The target is the terminase small subunit of Frigoriglobus tundricola, or possibly one domain of it: MALNSRQLRFIAAYLQGLREGTPCATTAYLSAGYRASRESAHASASRLLASEPVQQLVRPAAQAIEAARLQQVRGLEAMRDQIMEQYGSAPVHTE

The starting binder is an antibody Fv: VH: QVQLQESGAEVMKPGASVKISCKATGYTFTDDYIEWMKQRPGGGLEYIGEINPKNGETYYNEKFKGKATFTADTSSNTAYMQLSSLTSEDSAVYYCAREDVTGRYWGQGTTLTVSS VL: DIELTQSPATLSVTPGDSVSLSCRASQSVGSQLHWYQQKSHEPPRLLIKYASQLASGIPSRFSGSGSGTDFTLSINSVETEDFGMYFCGQDYPGPITFGGGTKLEIK

Structure prediction before any mutation:
Amino acid sequence: MALNSRQLRFIAAYLQGLREGTPCATTAYLSAGYRASRESAHASASRLLASEPVQQLVRPAAQAIEAARLQQVRGLEAMRDQIMEQYGSAPVHTE
Amino acid sequence: QVQLQESGAEVMKPGASVKISCKATGYTFTDDYIEWMKQRPGGGLEYIGEINPKNGETYYNEKFKGKATFTADTSSNTAYMQLSSLTSEDSAVYYCAREDVTGRYWGQGTTLTVSS
Amino acid sequence: DIELTQSPATLSVTPGDSVSLSCRASQSVGSQLHWYQQKSHEPPRLLIKYASQLASGIPSRFSGSGSGTDFTLSINSVETEDFGMYFCGQDYPGPITFGGGTKLEIK
Repeated sequence: MALNSRQLRFIAAYLQGLREGTPCATTAYLSAGYRASRESAHASASRLLASEPVQQLVRPAAQAIEAARLQQVRGLEAMRDQIMEQYGSAPVHTE
Repeated sequence: QVQLQESGAEVMKPGASVKISCKATGYTFTDDYIEWMKQRPGGGLEYIGEINPKNGETYYNEKFKGKATFTADTSSNTAYMQLSSLTSEDSAVYYCAREDVTGRYWGQGTTLTVSS
Repeated sequence: DIELTQSPATLSVTPGDSVSLSCRASQSVGSQLHWYQQKSHEPPRLLIKYASQLASGIPSRFSGSGSGTDFTLSINSVETEDFGMYFCGQDYPGPITFGGGTKLEIK
């Protein structure tokens, strides 16, 4: 199931938006080279995103992006907990 | 070598229709849209529209709706543009082009002359 | 439709001169502005894609700059094979449009 160059550009643009926390199928659709106004592109962009060839690439990539994000959050939480252990449990001066 | 080969020059009478062909070689025909352009004497370039050869989906510049009709034949790797109800304003060189990640590649052009 | 205005209309130079050609868009096209060369009786040839990226096989004396609405094509040390027409074209969402062209001619 070969993807054409506009489908590949769409996927790349959509995934970039997902990495940045601002995914937008319409924006990705238009940046991929499809010739449409933003209003007329909305339904087509949604349909393209939902299509099986596109989802075969988007779904696993989106999962990997979320997994990487979760690992980063866990790292920051561990760092926060270490800081809280130092400051939040600092001994009260007995003198 | 990637190549778009257009059909030969045409001389037509007003009111007739013409079909210009664009045969693709050197890449997978269904991978890229085929774009169509018009260049009148004096050099101005106009975008007519495009077709996705994979599924036949088309987009027409509003200026050319009703004038141009695109088709594509995946068995012969050939895109077609039909121009209807010809007038002297349709006299021009017509190019097909395709765009991929490396650039935009143009056919050699088809000269259409509409003489009254 | 996004209008592209090229200036000057004609540029007369001697081989070896360096020149700049201007293309101005009626609204932002980001970096989706491309430059083409067209010699007599030939199709356009892509020189610069996405405002500043040199196309394959194009000599390094060609360069492009700009973003948004103002774009420049520069030719450092014009050679005799460089004379001809130069067009900018944009493929931002909506219909593709082209500038009116700049003719580069020998002085």

Binder residues are marked HC (heavy chain) or LC (light chain) and numbered sequentially along each chain; unmarked residues belong to the target. All structures and changes in binding come from computation rather than measurement.

The site combines the target's N-terminal loop and helix, Ala2 to Arg9, with a helix-and-loop region between Thr27 and Arg38. At the start, HC Glu50 and HC Glu99 form salt bridges with Arg6 and Arg9, respectively, while the backbone of CDR-L3 hydrogen-bonds to Arg35. Each trial is compared with the parent sequence, the best design up to that point.

## Trial 1: CDR-H1

Relative to the parent sequence, HC D31E with HC Y33G lowers predicted affinity. HC Asp31 shares a backbone hydrogen bond with Ser5, and HC Tyr33 rests against Arg6 and Tyr34. The variant cannot be placed reliably, but losing the aromatic ring is a plausible cost.

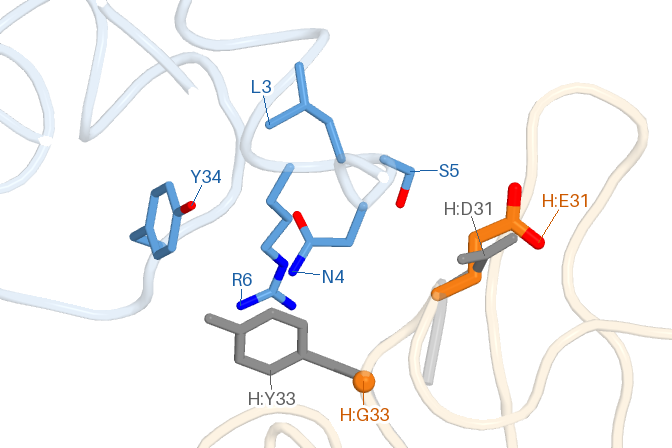
HC D31E and Y33G overlaid on the parent pose near Ser5, Arg6 and Tyr34, with old side chains gray, new ones orange and target residues blue. Dashes in these pictures mark polar contacts in a single prediction; the discussion ignores those that don't recur across predictions.

## Trial 2: CDR-H3

The model indicates that HC E99D greatly strengthens the interface. The glutamate pairs only with Arg9, whereas aspartate bridges Arg6 and Arg9, and LC Tyr92 gains a hydrogen bond to Arg38. The shorter acid probably fits better between the helix's arginines. This variant becomes the parent sequence.

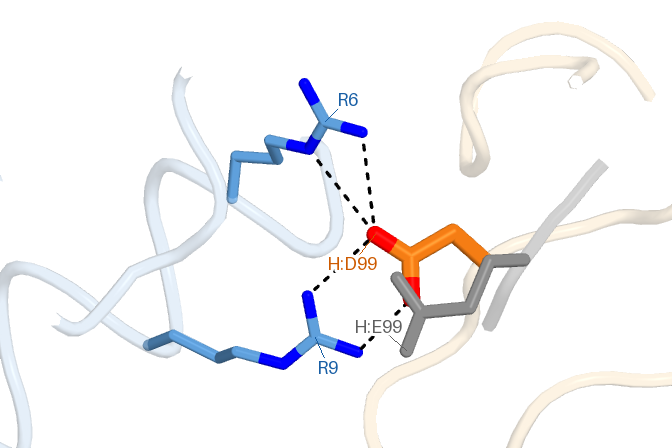
HC E99D with Arg6 and Arg9.

## Trial 3: CDR-L3

Adding LC Y92F is expected to weaken binding. Tyrosine hydrogen-bonds to Arg38 and, through its backbone, to Arg35; phenylalanine instead lies against Leu30 and Ser31. The missing hydroxyl may matter, although LC Tyr50 also releases Arg9.

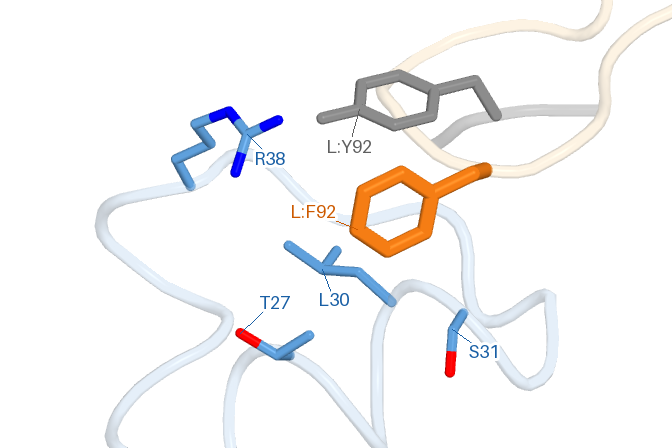
LC Y92F with Leu30, Ser31 and Arg38.

## Trial 4: CDR-H2 and CDR-L3

The predicted effect of HC N52T with LC G94F is strongly unfavorable. HC Asn52 only grazes Asn4, but LC Gly94 makes a backbone hydrogen bond to Arg35. Neither replacement keeps a stable contact, the pose shifts, and HC Glu35 loses its salt bridge to Arg6. The loop may lack room for phenylalanine.

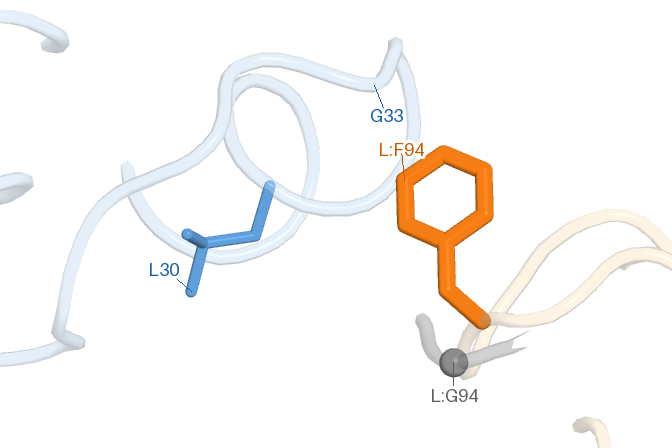
LC G94F near Leu30 and Gly33, with the old binder overlaid on the new pose.

## Trial 5: Both chains

Under HC E50K, LC Y50N and LC G94D, predicted affinity falls sharply. The original residues engage Arg6, Arg9 and Arg35, and no dependable structure emerges without them. Lysine in place of HC Glu50 would be expected to repel Arg6, though its share is not isolated.

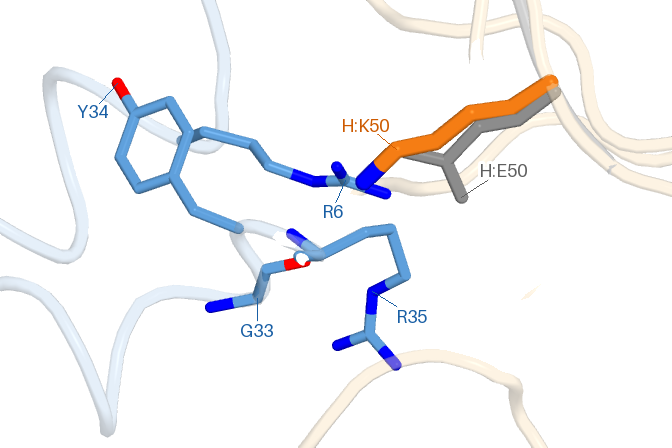
HC E50K overlaid on the parent pose near Arg6 and Arg35.

## Trial 6: The light-chain loops

Against the parent sequence, LC Q32T, LC Y50Q and LC D91E greatly lower predicted affinity. LC Thr32 stays peripheral and LC Glu91 retains the backbone bond to Arg35, but LC Gln50 loses the hydrogen bond to Arg9. HC Arg104 also approaches Arg35, possibly adding repulsion.

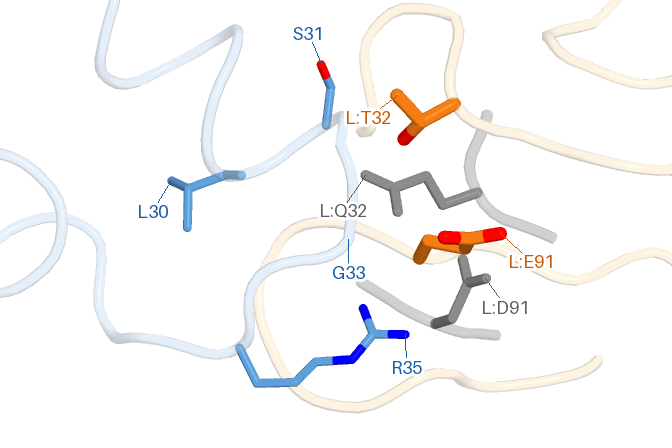
LC D91E and Q32T with Leu30, Ser31 and Arg35.

## Trial 7: CDR-H3 and CDR-L3

In the model, HC D99E with LC Y92H weakens the interface considerably. Histidine loses the bond to Arg38, and LC Tyr50 loses Arg9. Glutamate here bridges both Arg6 and Arg9, so aspartate's advantage in trial 2 may reflect geometry more than the additional salt bridge.

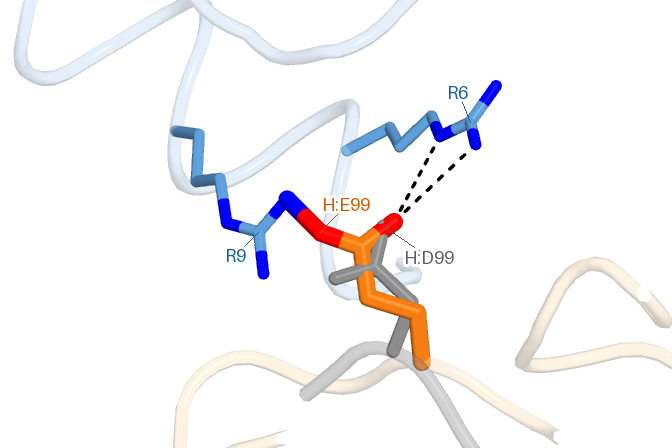
HC D99E with Arg6 and Arg9.

## Trial 8: CDR-H1

Introducing HC D32Y should make binding much weaker. A hydrogen bond to Ser5 gives way to simple packing, HC Asp99 loses Arg6, and LC Tyr92 loses Arg38. The bulky ring appears to disturb the polar network along the helix.

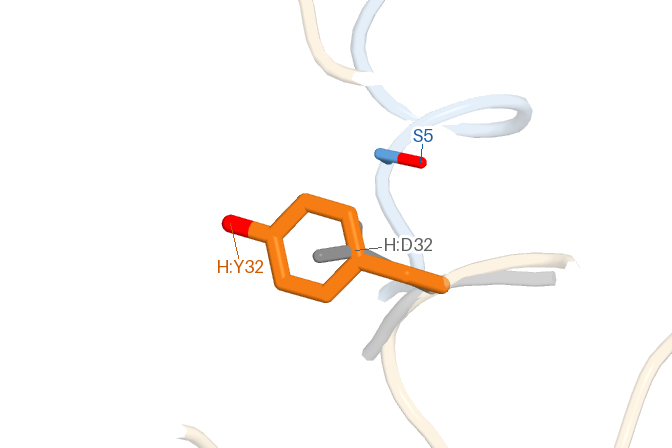
HC D32Y with Ser5.

## Trial 9: CDR-H2 and CDR-L3

The computed effect of HC K54E with LC P93E is roughly neutral. HC Glu54 gives up the lysine's bond to the Ala2 backbone. LC Glu93 exchanges proline's contact with Leu30 for Ser37 and Arg38, hydrogen-bonding to the latter's backbone. Gains and losses may cancel, and the parent sequence is retained.

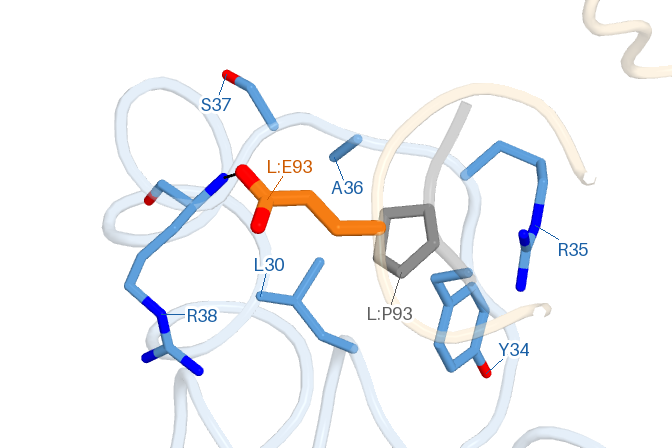
LC P93E with Leu30, Ser37 and Arg38.

## Trial 10: CDR-H1 and CDR-H2

Under HC D31N, HC Y33F and HC K54Q, predicted affinity rises. HC Asn31 preserves the backbone bond to Ser5, and HC Phe33 contacts Tyr34 as well as Arg6. HC Gln54 keeps the Ala2 bond while adding packing and a hydrogen bond at Asn4. These gains apparently outweigh lost light-chain bonds to Arg9 and Arg38, and all three mutations are carried forward.

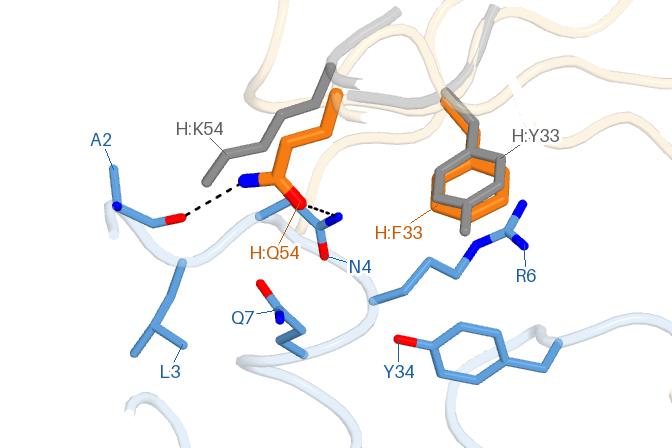
HC K54Q and Y33F with Ala2, Asn4, Arg6 and Tyr34.

## Trial 11: CDR-H2 and CDR-H3

Compared with the new parent sequence, HC E50R, HC D99F and HC D100Q sharply lower predicted affinity. The original acids engage Ser5, Arg6 and Arg9. The variant's placement is uncertain, but replacing them and adding a positive charge probably conflicts with this basic surface.

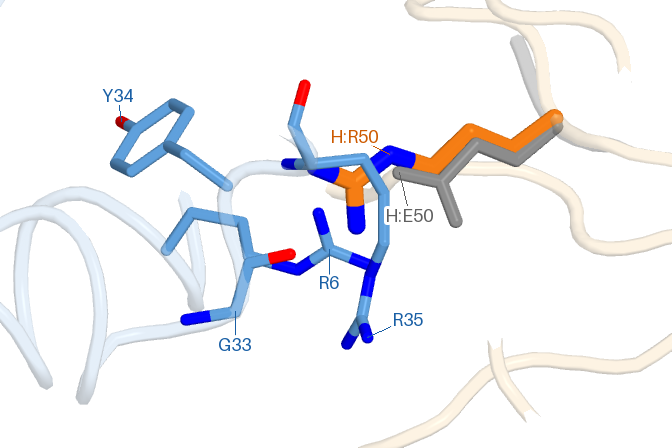
HC E50R overlaid on the parent pose near Arg6 and Arg35.

## Trial 12: CDR-H2 and CDR-L3

The model suggests that HC N52Y with LC Y92I weakens the interface. HC Tyr52 turns a marginal contact with Asn4 into packing and a hydrogen bond, and LC Ile92 keeps the backbone bond to Arg35. However, HC Asn31, HC Phe33 and HC Gln54 lose contacts with Ser5, Tyr34 and Ala2, perhaps displaced by the new ring.

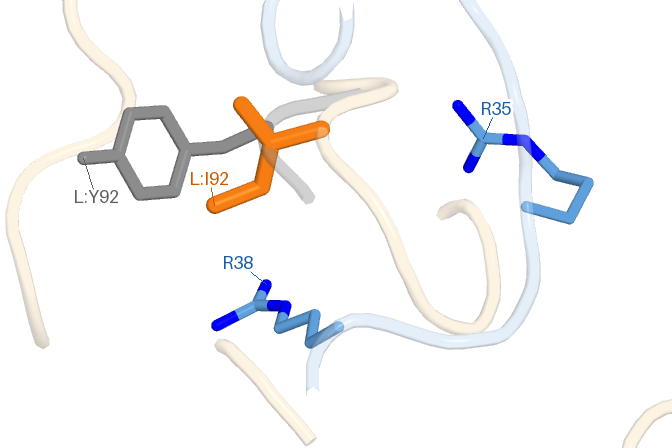
LC Y92I with Arg35 and Arg38.

## Trial 13: Both chains

Adding HC F33Y, HC D99E and LC G94S is expected to make binding far weaker. HC Tyr33 loses Tyr34, HC Glu99 bridges Arg9 but not Arg6, and LC Ser94 touches Arg35 without glycine's backbone bond. Trial 2 makes the longer acid a likely contributor.

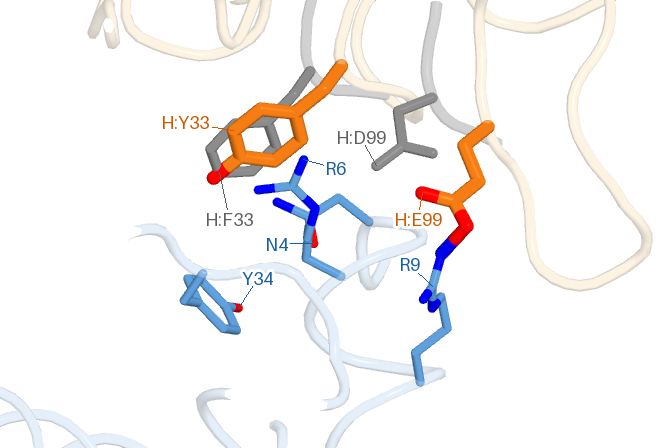
HC D99E and F33Y with Arg6, Arg9 and Tyr34.

## Trial 14: CDR-H2

The predicted effect of HC Q54K is unfavorable. Lysine still bonds to the Ala2 backbone but loses both the packing and the hydrogen bond at Asn4. This single reversion isolates a benefit of glutamine, whose amide can both donate and accept hydrogen bonds.

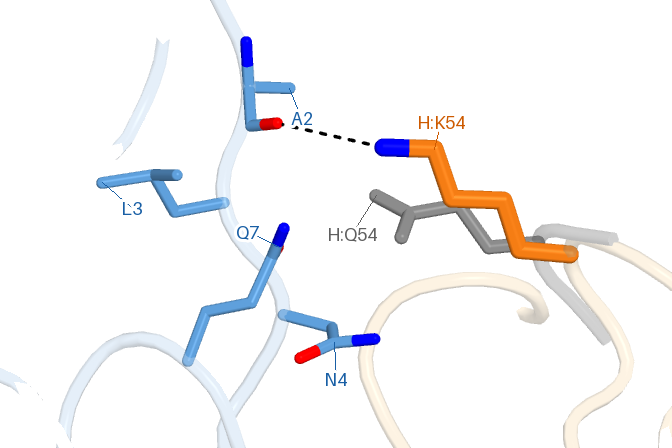
HC Q54K with Ala2 and Asn4.

## Trial 15: CDR-H3 and CDR-L3

Under HC D99G, LC D91S and LC Y92N, computed affinity drops steeply. Both light-chain replacements keep their backbone bonds to Arg35. Glycine, however, abandons the salt bridges to Arg6 and Arg9, and neighboring HC Asp100 and HC Val101 lose hydrogen bonds, pointing to CDR-H3 as the likelier cause.

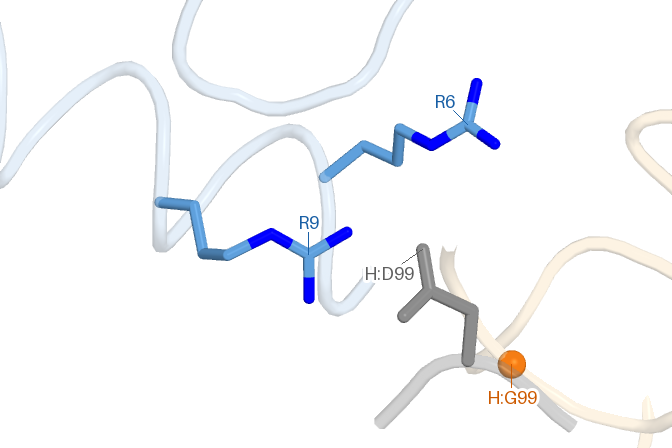
HC D99G with Arg6 and Arg9.

## Trial 16: Both chains

Relative to the parent sequence, HC Y59Q, HC D99S and LC Y92N greatly lower predicted affinity. No trustworthy complex is obtained. The mutations remove a ring lying against Arg35 and the charge pairing with Arg6 and Arg9, either of which could matter.

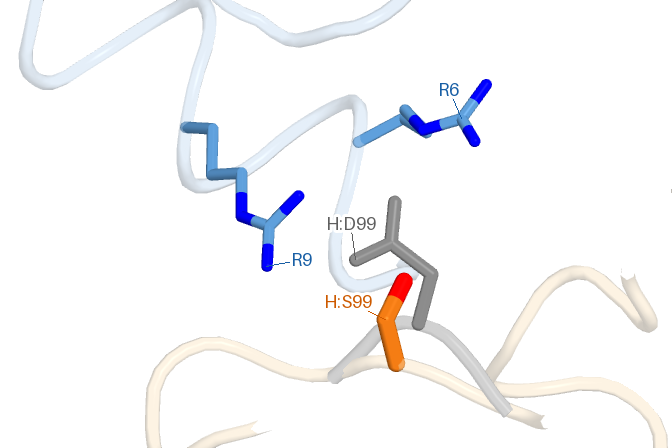
HC D99S with Arg6 and Arg9.

## Trial 17: CDR-H2 and CDR-H3

According to the model, HC E50L with HC V101L severely weakens the interface, and the pose is unresolved. Leucine cannot reproduce the salt bridge from HC Glu50 to Arg6, while enlarging HC Val101 may crowd its contact with Ser5.

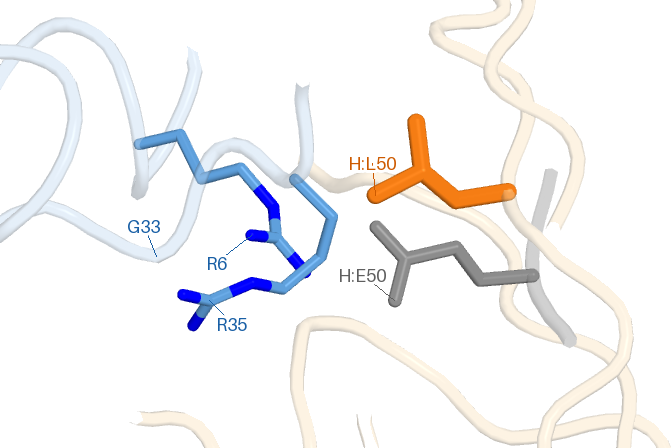
HC E50L with Arg6 and Arg35.

## Trial 18: CDR-L1 and CDR-L3

Adding LC Q32N and LC P93M should make binding tighter. Where glutamine only brushes Ser31, asparagine sits against it and hydrogen-bonds to its backbone. Methionine keeps proline's contact with Leu30 and extends to Ser37 and Arg38, plausibly through its flexible, nonpolar chain. LC Tyr50 also regains Arg9. Both mutations are kept, though their contributions are not separated.

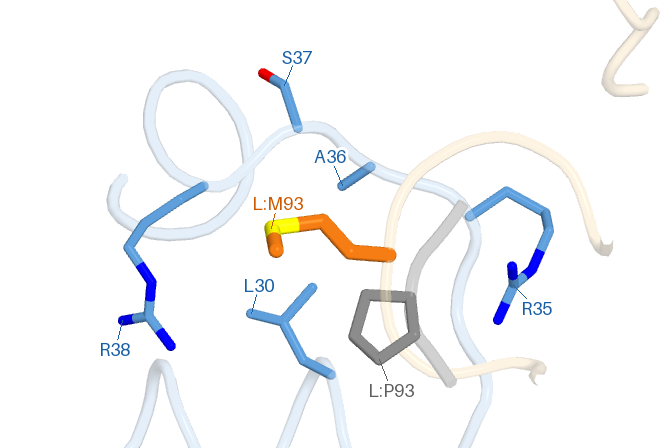
LC P93M with Leu30, Ser37 and Arg38.

## The resulting design

The best design carries HC D31N, Y33F, K54Q and E99D with LC Q32N and P93M. Its interface is modelled with confidence, and its predicted binding is far better than at the start.

Its sequence is: VH: QVQLQESGAEVMKPGASVKISCKATGYTFTNDFIEWMKQRPGGGLEYIGEINPQNGETYYNEKFKGKATFTADTSSNTAYMQLSSLTSEDSAVYYCARDDVTGRYWGQGTTLTVSS VL: DIELTQSPATLSVTPGDSVSLSCRASQSVGSNLHWYQQKSHEPPRLLIKYASQLASGIPSRFSGSGSGTDFTLSINSVETEDFGMYFCGQDYMGPITFGGGTKLEIK

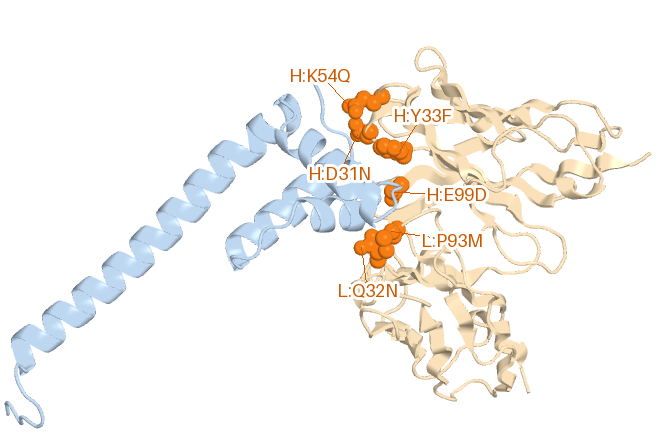
The final complex, with the target pale blue, the binder pale orange and side chains that differ from the start as orange spheres.

The predictions favor acids around Arg6 and Arg9: glutamate at HC 35 and HC 50 and, most clearly, aspartate at HC 99. Along the N-terminal segment they favor aspartate at HC 32 for Ser5, an aromatic ring at HC 33 against Arg6, and glutamine at HC 54 for Ala2 and Asn4.

Arg35 is held by HC Tyr47, HC Tyr59, LC Ile96 and the CDR-L3 backbone, where glycine appears preferable at LC 94. Nearby, the predictions favor tyrosine at LC 92 and the pairing of LC Asn32 with LC Met93 to cover Leu30, Ser31, Ser37 and Arg38. They argue against a bulky ring at HC 32, a longer acid at HC 99 and, from combined mutations only, neutral or positive residues replacing the acids that face Arg6 and Arg9.